Designing a minibinder against a 2Fe-2S ferredoxin

A lone phenylalanine sits among the acidic side chains, leucines and prolines of one surface of a 2Fe-2S ferredoxin from Bacteroidota. That surface was the site for a 92-residue minibinder.

Target sequence: MINLIIEDREGHRAPVEIPEGINLSLMEVLKASEYEILATCGGMALCATCHVQVVEGPEQYFTPTDNELDMLDTLPNAGPDSRLACQIHLSQEMDGMVFRLL

Starting binder: SKAEVARRKRRYEDAFLYLRRQWATLSNAEYLARMRAIIEEAIADGSAEARAVLAEVNRVLPNSPPAEIMAIRKRFFRFQVELDLSFRRALR

Here is the predicted structure of the unmutated complex.
């Protein structure tokens, strides 16, 4: 099981539990968990509607891809903890991570 | 102290954010100069990779092709990520 903590826009944190071996992105998990997240580009990093922040986690999860940087650079609130949820693919190393919705 | 590290981390966050928001209104020369100022402050604060980033920024001219300007913008964002991770390590 991968246990994530999701902090919503009001600052409330709740656990989200995902079976290991699921081939999903963080965006797909958030949408399936009924969080308010827009995913208009279908996970291709062509829009910034799935912008999230990494609050806590392994250092590799703070590093955006080059395409992700192109989109994040258009966002006035982007910072060093910014990621596009569609570009974060679930893995066991994510267990215990905390993400903040924007 | 950890409080001082946290204050410095926030100061850099603010400086990077301010420059990102001003990008569209700055000339390339002003933008590159402000990048260098942030990187030079990071060198003075002991950042391990800031010297290499400064060398990369110094190779870019105000009249460089737009692709080179955009590439150095992305390098600068990666530097912000690296710098922020160094602060996170210090706060552990």
């Amino acid at each position: 099981m991968i246990n994530l903590i999701i902090e919503d826009r009001e600052g409330h944190r709740a656990p989200v539990e995902i079976p290991e071996g699921i081939n999903l992105s963080l965006m797909e998990v958030l949408k399936a968990s009924e969080y308010e997240i827009l995913a208009t580009c279908g996970g291709m990093a062509l829009c910034a509607t799935c912008h999230v922040q990494v609050v806590e986690g392994p250092e590799q999860y703070f590093t955006p891809t080059d395409n992700e940087l192109d989109m994040l650079d258009t966002l006035p609130n982007a910072g060093p903890d910014s990621r596009l949820a569609c570009q974060i693919h679930l893995s066991q190393e994510m267990d215990g991570m905390v993400f903040r919705l924007l | 102290s950890k409080a001082e590290v946290a204050r410095r981390k926030r100061r850099y966050e603010d400086a990077f954010l301010y420059l990102r928001r001003q990008w569209a209104t700055l000339s390339n020369a002003e933008y590159l100069a402000r990048m260098r100022a942030i990187i030079e402050e990071a060198i003075a604060d002991g950042s391990a990779e800031a010297r290499a980033v400064l060398a990369e920024v110094n190779r870019v001219l105000p009249n460089s092709p737009p692709a080179e300007i955009m590439a150095i913008r992305k390098r600068f964002f990666r530097f912000q990520v690296e710098l922020d991770l160094s602060f996170r390590r210090a706060l552990r």

All structures and binding effects here were computed, and only experiments could confirm them.

The binder began with helix 4 lying across the target's Phe62, Leu69 and Pro80, and helix 1 beside the target's Asp73, Asn77 and Ala78. Each mutant made one substitution in the best design so far and was ranked against it.

1. R88L replaced a helix 4 arginine that hydrogen-bonded to the target's Val55 backbone and rested against Phe62. In predicted binding, the mutant was severely impaired. It had no reliable placement on the target, perhaps because a leucine side chain cannot supply that hydrogen bond.

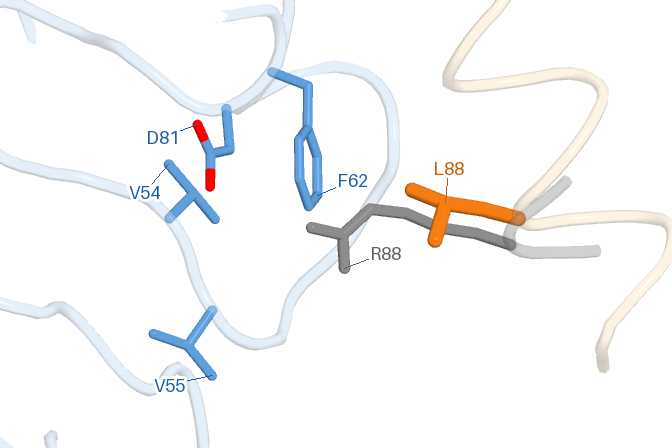
R88L near target Val55 and Phe62, with the old side chain gray, the new one orange and target residues blue. Here and below, any dashes link polar atoms that lie close in one sampled model; the discussion ignores those that don't recur across predictions.

2. L85V shortened a helix 4 leucine that lay against the target's Glu59 and Phe62. In two words, the prediction was much worse. No dependable bound structure emerged. Valine is also hydrophobic, but it may lack the reach, and it suits helices less well.

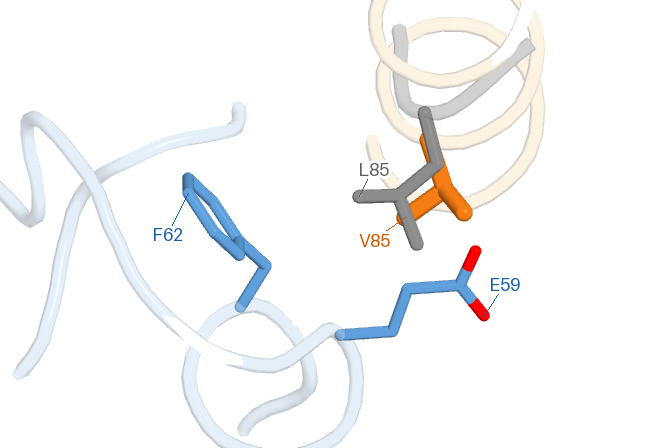
L85V beside target Glu59 and Phe62.

3. R89A removed the helix 4 arginine that formed a salt bridge with the target's Glu59. The computed estimate was that it weakened binding. The binder's position became uncertain, plausibly because alanine left that acid without this positive partner.

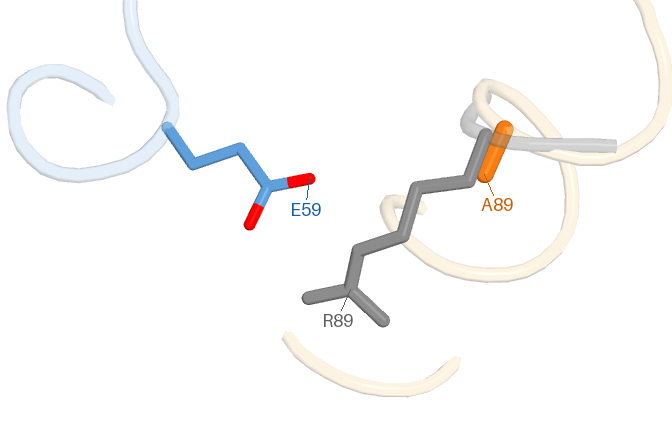
R89A beside target Glu59.

4. A48E put an acid on a binder loop, where alanine had no lasting contact with the target. Relative to the best design so far, predicted binding stayed about the same. The glutamate found no steady partner either, and it was not kept.

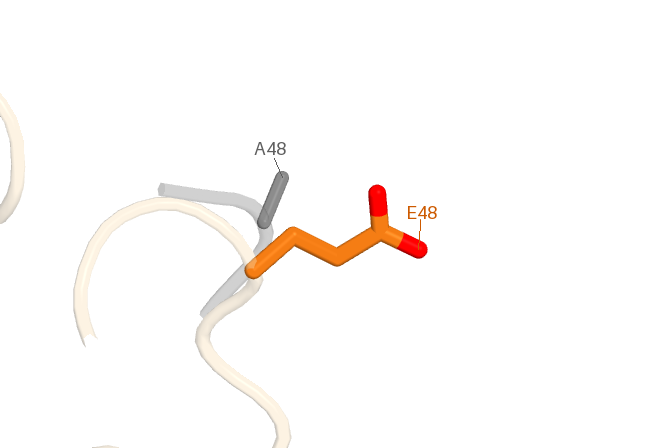
A48E, with no target residue near enough to show.

5. L85F placed an aromatic ring where leucine met the target's Glu59 and Phe62. Binding-wise, this mutant was predicted to be impaired. Its contacts could not be assigned with confidence, but a flat, rigid ring may fit this spot less well than leucine.

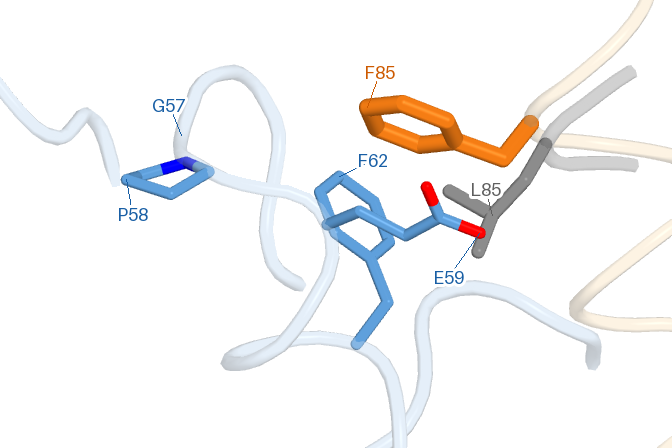
L85F among target Gly57, Pro58, Glu59 and Phe62.

6. R88G stripped away the side chain that reached the target's Val55 backbone and Phe62. Summed up briefly, the modelled result was far worse. As with leucine here, no convincing complex formed, suggesting that the arginine's contacts mattered. Glycine may also have loosened the helix.

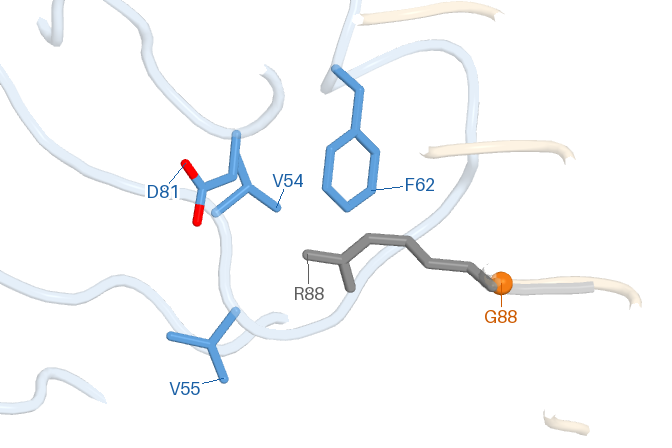
R88G laid onto the earlier design's pose, near target Val55 and Phe62.

7. R20E reversed the charge of a helix 1 arginine that paired with the target's Asp73, touched Ala78 and hydrogen-bonded to its backbone. The prediction was that it greatly weakened binding. The bound arrangement was unresolved, and repulsion between the new glutamate and Asp73 was a likely cause.

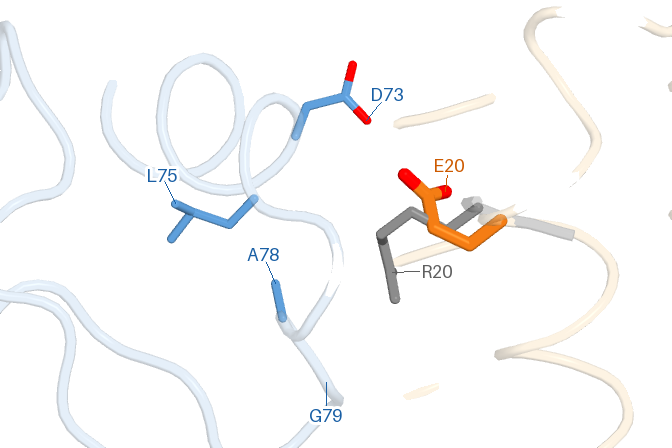
R20E near target Asp73, Leu75 and Ala78.

8. D84E lengthened, by one carbon, a helix 4 aspartate that touched the target's Pro80. Against the best design so far, still the starting one, predicted binding improved. Glutamate touched the same proline, so the contacts did not explain the gain. D84E was carried forward.

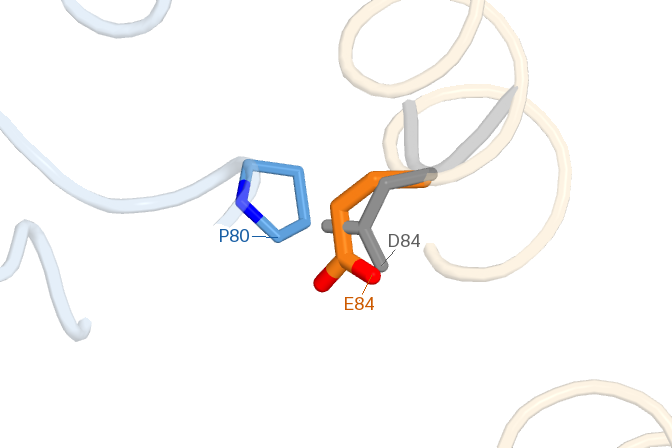
D84E beside target Pro80.

9. K74M exchanged a helix 4 lysine that lay along the target's Leu69 and formed a salt bridge with Asp70. The mutant's computed binding was badly impaired, and it could not be placed reliably. Methionine has a similar shape but no charge, which pointed to the salt bridge as the important loss.

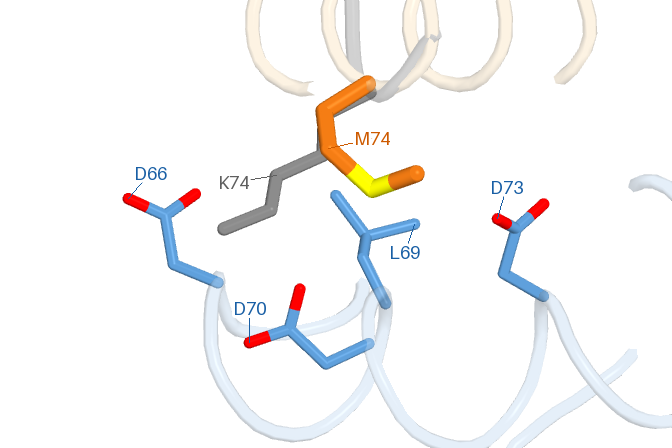
K74M laid onto the earlier design's pose, near target Asp66, Leu69 and Asp70.

10. L85F returned, now alongside Glu84, again replacing the leucine against the target's Glu59 and Phe62. In short, the prediction was far worse. Once more there was no trustworthy complex, so the neighboring substitution apparently did nothing to accommodate the ring.

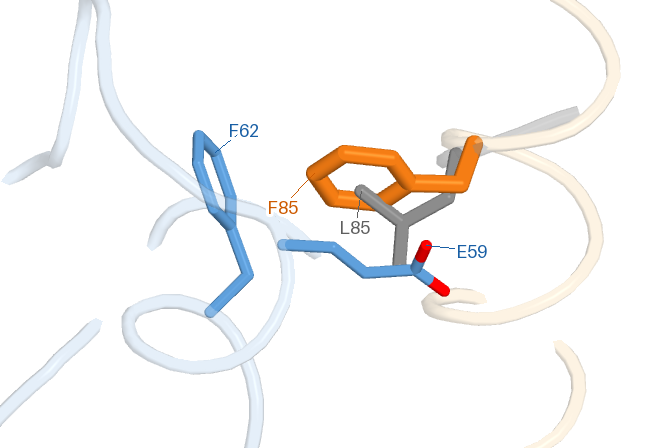
L85F beside target Glu59 and Phe62.

11. W23R replaced a helix 1 tryptophan that had no consistent contact with the target. The estimate was that it greatly strengthened binding. Arg23 formed a salt bridge with the target's Asp73 and a hydrogen bond to its backbone, while the binder's Lys74 gained a salt bridge to target Asp66. Another positive charge probably suited this acidic helix. W23R was carried forward.

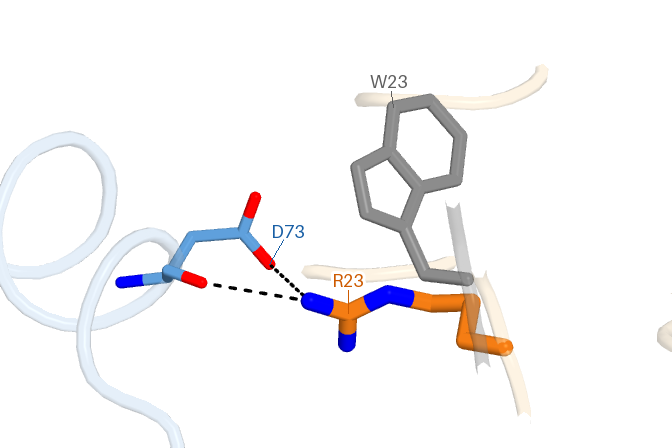
W23R beside target Asp73.

12. K74T shortened the lysine that now bridged the target's Asp66 and Asp70 while touching Leu69. Relative to the best design so far, predicted binding deteriorated sharply. Threonine touched Asp66 and Leu69 and hydrogen-bonded to Asp70, but the salt bridges were gone. Among other shifts, the binder's Arg20 traded backbone hydrogen bonds for a salt bridge with target Asp73. As with methionine, the missing charge seemed the likeliest cause.

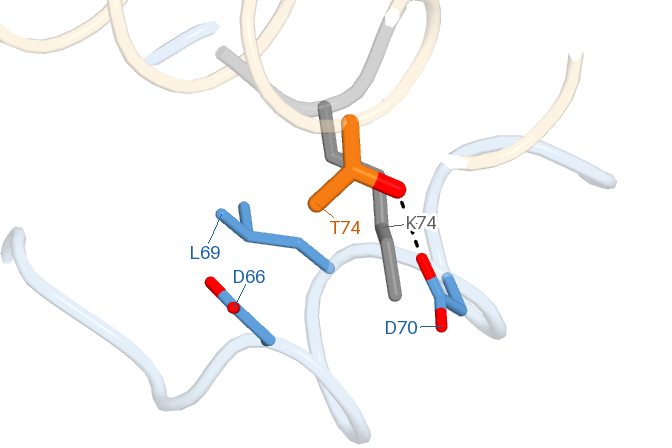
K74T among target Asp66, Leu69 and Asp70.

13. R20K swapped an arginine that by now touched the target's Pro76 and hydrogen-bonded to the backbone of Leu72, Asp73 and Leu75. Binding-wise, the mutant was predicted to be essentially unchanged. Lysine made the same contacts, suggesting that either positive hydrogen-bond donor could serve where glutamate could not. Arg20 stayed.

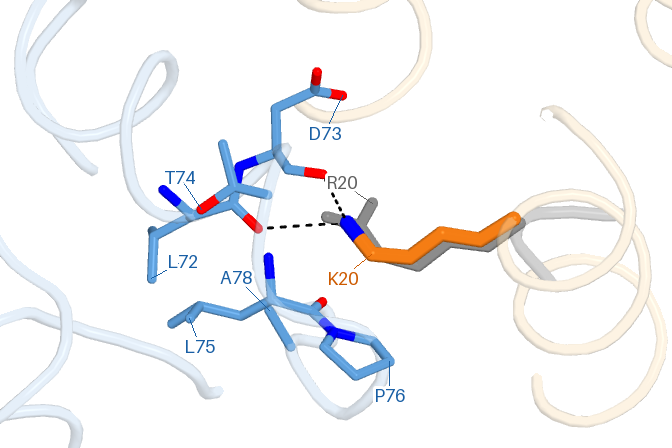
R20K near target Leu72, Asp73, Leu75 and Pro76.

14. L85R put a long, charged side chain in place of the leucine against the target's Glu59 and Phe62. The computed verdict was much worse. Arginine still touched Glu59 and hydrogen-bonded to target Thr63, but it left Phe62. The binder's Val81 also lost Phe62, and Arg88 lost its bond to the target's Val55 backbone. Disturbed packing around the phenylalanine probably outweighed the new polar contacts.

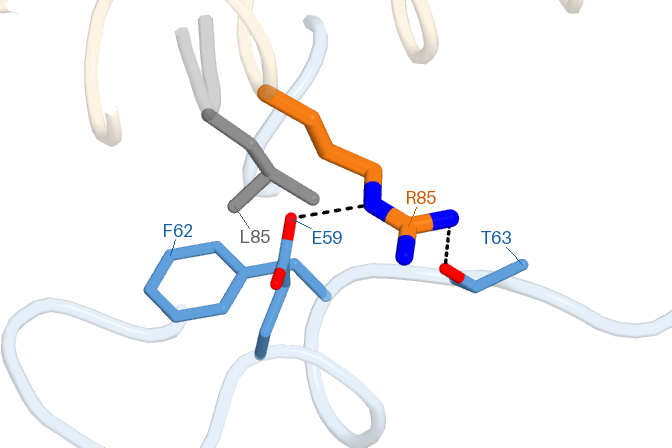
L85R among target Glu59, Phe62 and Thr63.

15. E13Y replaced a helix 1 glutamate with no steady partner on the target. The prediction was that it strengthened binding. Tyr13 hydrogen-bonded to the target's Gln53 and Asp81 and lay against Pro80 and Asp81. The binder's Phe16 settled onto target Gly79 and Pro80, and Leu17 onto Asn77, although binder Arg21 and Gln80 lost contacts. Tyrosine likely helped by offering both a ring and a hydroxyl while removing a negative charge near Asp81. E13Y was carried forward.

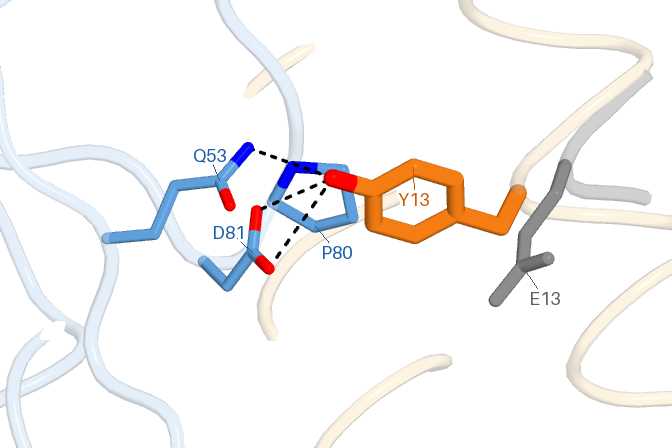
E13Y near target Gln53, Pro80 and Asp81.

16. L17F enlarged the helix 1 leucine resting on the target's Asn77. Compared with the best design so far, modelled binding deteriorated. Phenylalanine still touched Asn77, and the binder's Phe77 gained contact with target Leu72, so the contacts offered no clear reason.

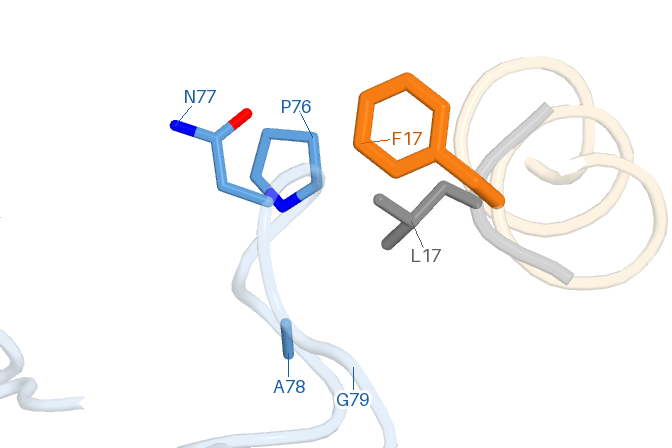
L17F beside target Pro76, Asn77, Ala78 and Gly79.

17. E84R reversed the charge of the helix 4 glutamate touching the target's Pro80. In predicted binding, the mutant was heavily impaired. Arginine touched both Pro80 and Asp81 without forming a salt bridge. These contacts did not account for the drop, though repulsion from the binder's own Arg88, one turn away, may have contributed.

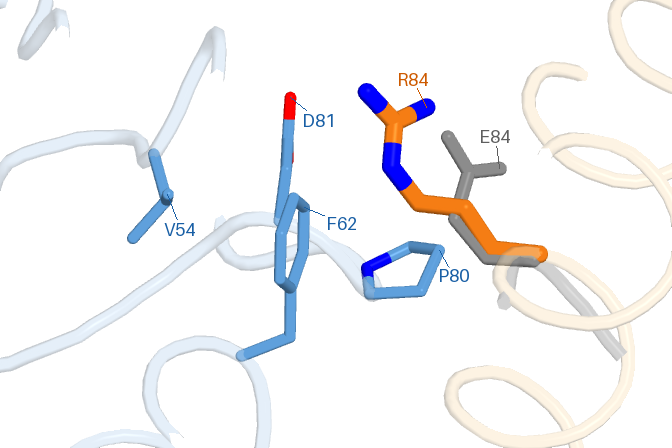
E84R near target Phe62, Pro80 and Asp81.

18. L85W introduced tryptophan where leucine met the target's Glu59 and Phe62. In a word, the prediction was worse. Tryptophan kept both contacts, reached target Pro58 and hydrogen-bonded to Glu59, but the binder's Arg89 no longer lay against Glu59. Leucine's particular shape seemed to matter more than added contact.

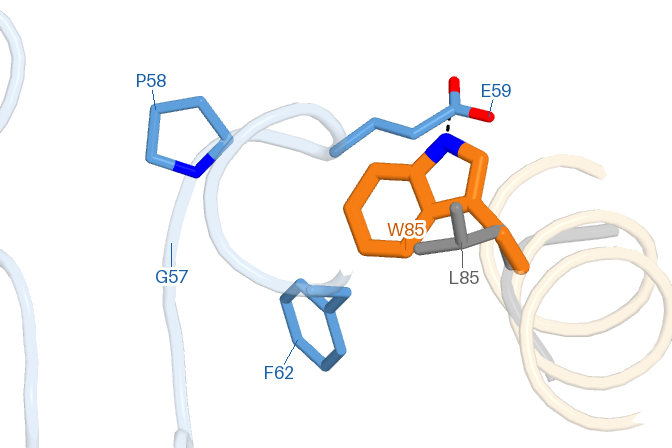
L85W among target Gly57, Pro58, Glu59 and Phe62.

The best design of the series combined D84E, W23R and E13Y. It ranked far above the start, with a confidently predicted interface.

Final binder: SKAEVARRKRRYYDAFLYLRRQRATLSNAEYLARMRAIIEEAIADGSAEARAVLAEVNRVLPNSPPAEIMAIRKRFFRFQVELELSFRRALR

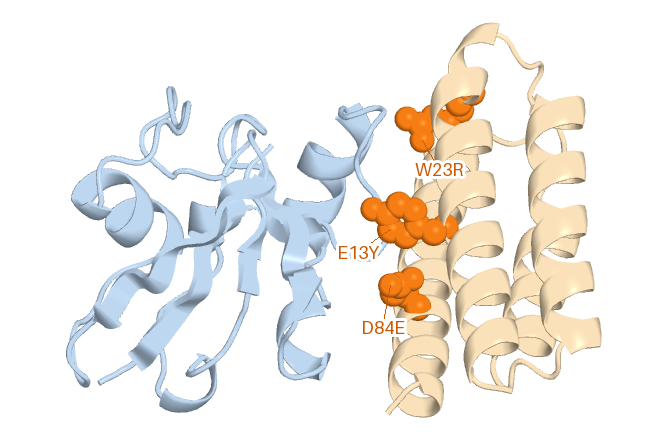
The whole final complex, with the target pale blue, the binder pale orange and side chains that differ from the start as orange spheres.

For this target, the predictions favored positive side chains facing the acidic helical residues. On the binder, that meant Arg23 at target Asp73, Lys74 at Asp66 and Asp70, and Arg89 at Glu59. Binder Arg73 and Arg78 also formed salt bridges but were never varied. Exposed target backbone called for long, positive hydrogen-bond donors: arginine at binder position 88, and arginine or lysine at 20.

Around the target's Phe62, the predictions preferred leucine at binder position 85 to every alternative tried. Along the target loop from Asn77 to Asp81, they favored tyrosine at binder position 13, leucine at 17 and glutamate at 84. Binder Phe16, Phe77 and Val81 supplied further packing, though none was tested.

The substitutions to avoid were an acid at 20, loss of the charge at 74, 88 or 89, phenylalanine at 17, and smaller or aromatic side chains at 85. Even against so acidic a surface, positive charge was favored only in the right places, since arginine at 84 or 85 was predicted to weaken binding greatly.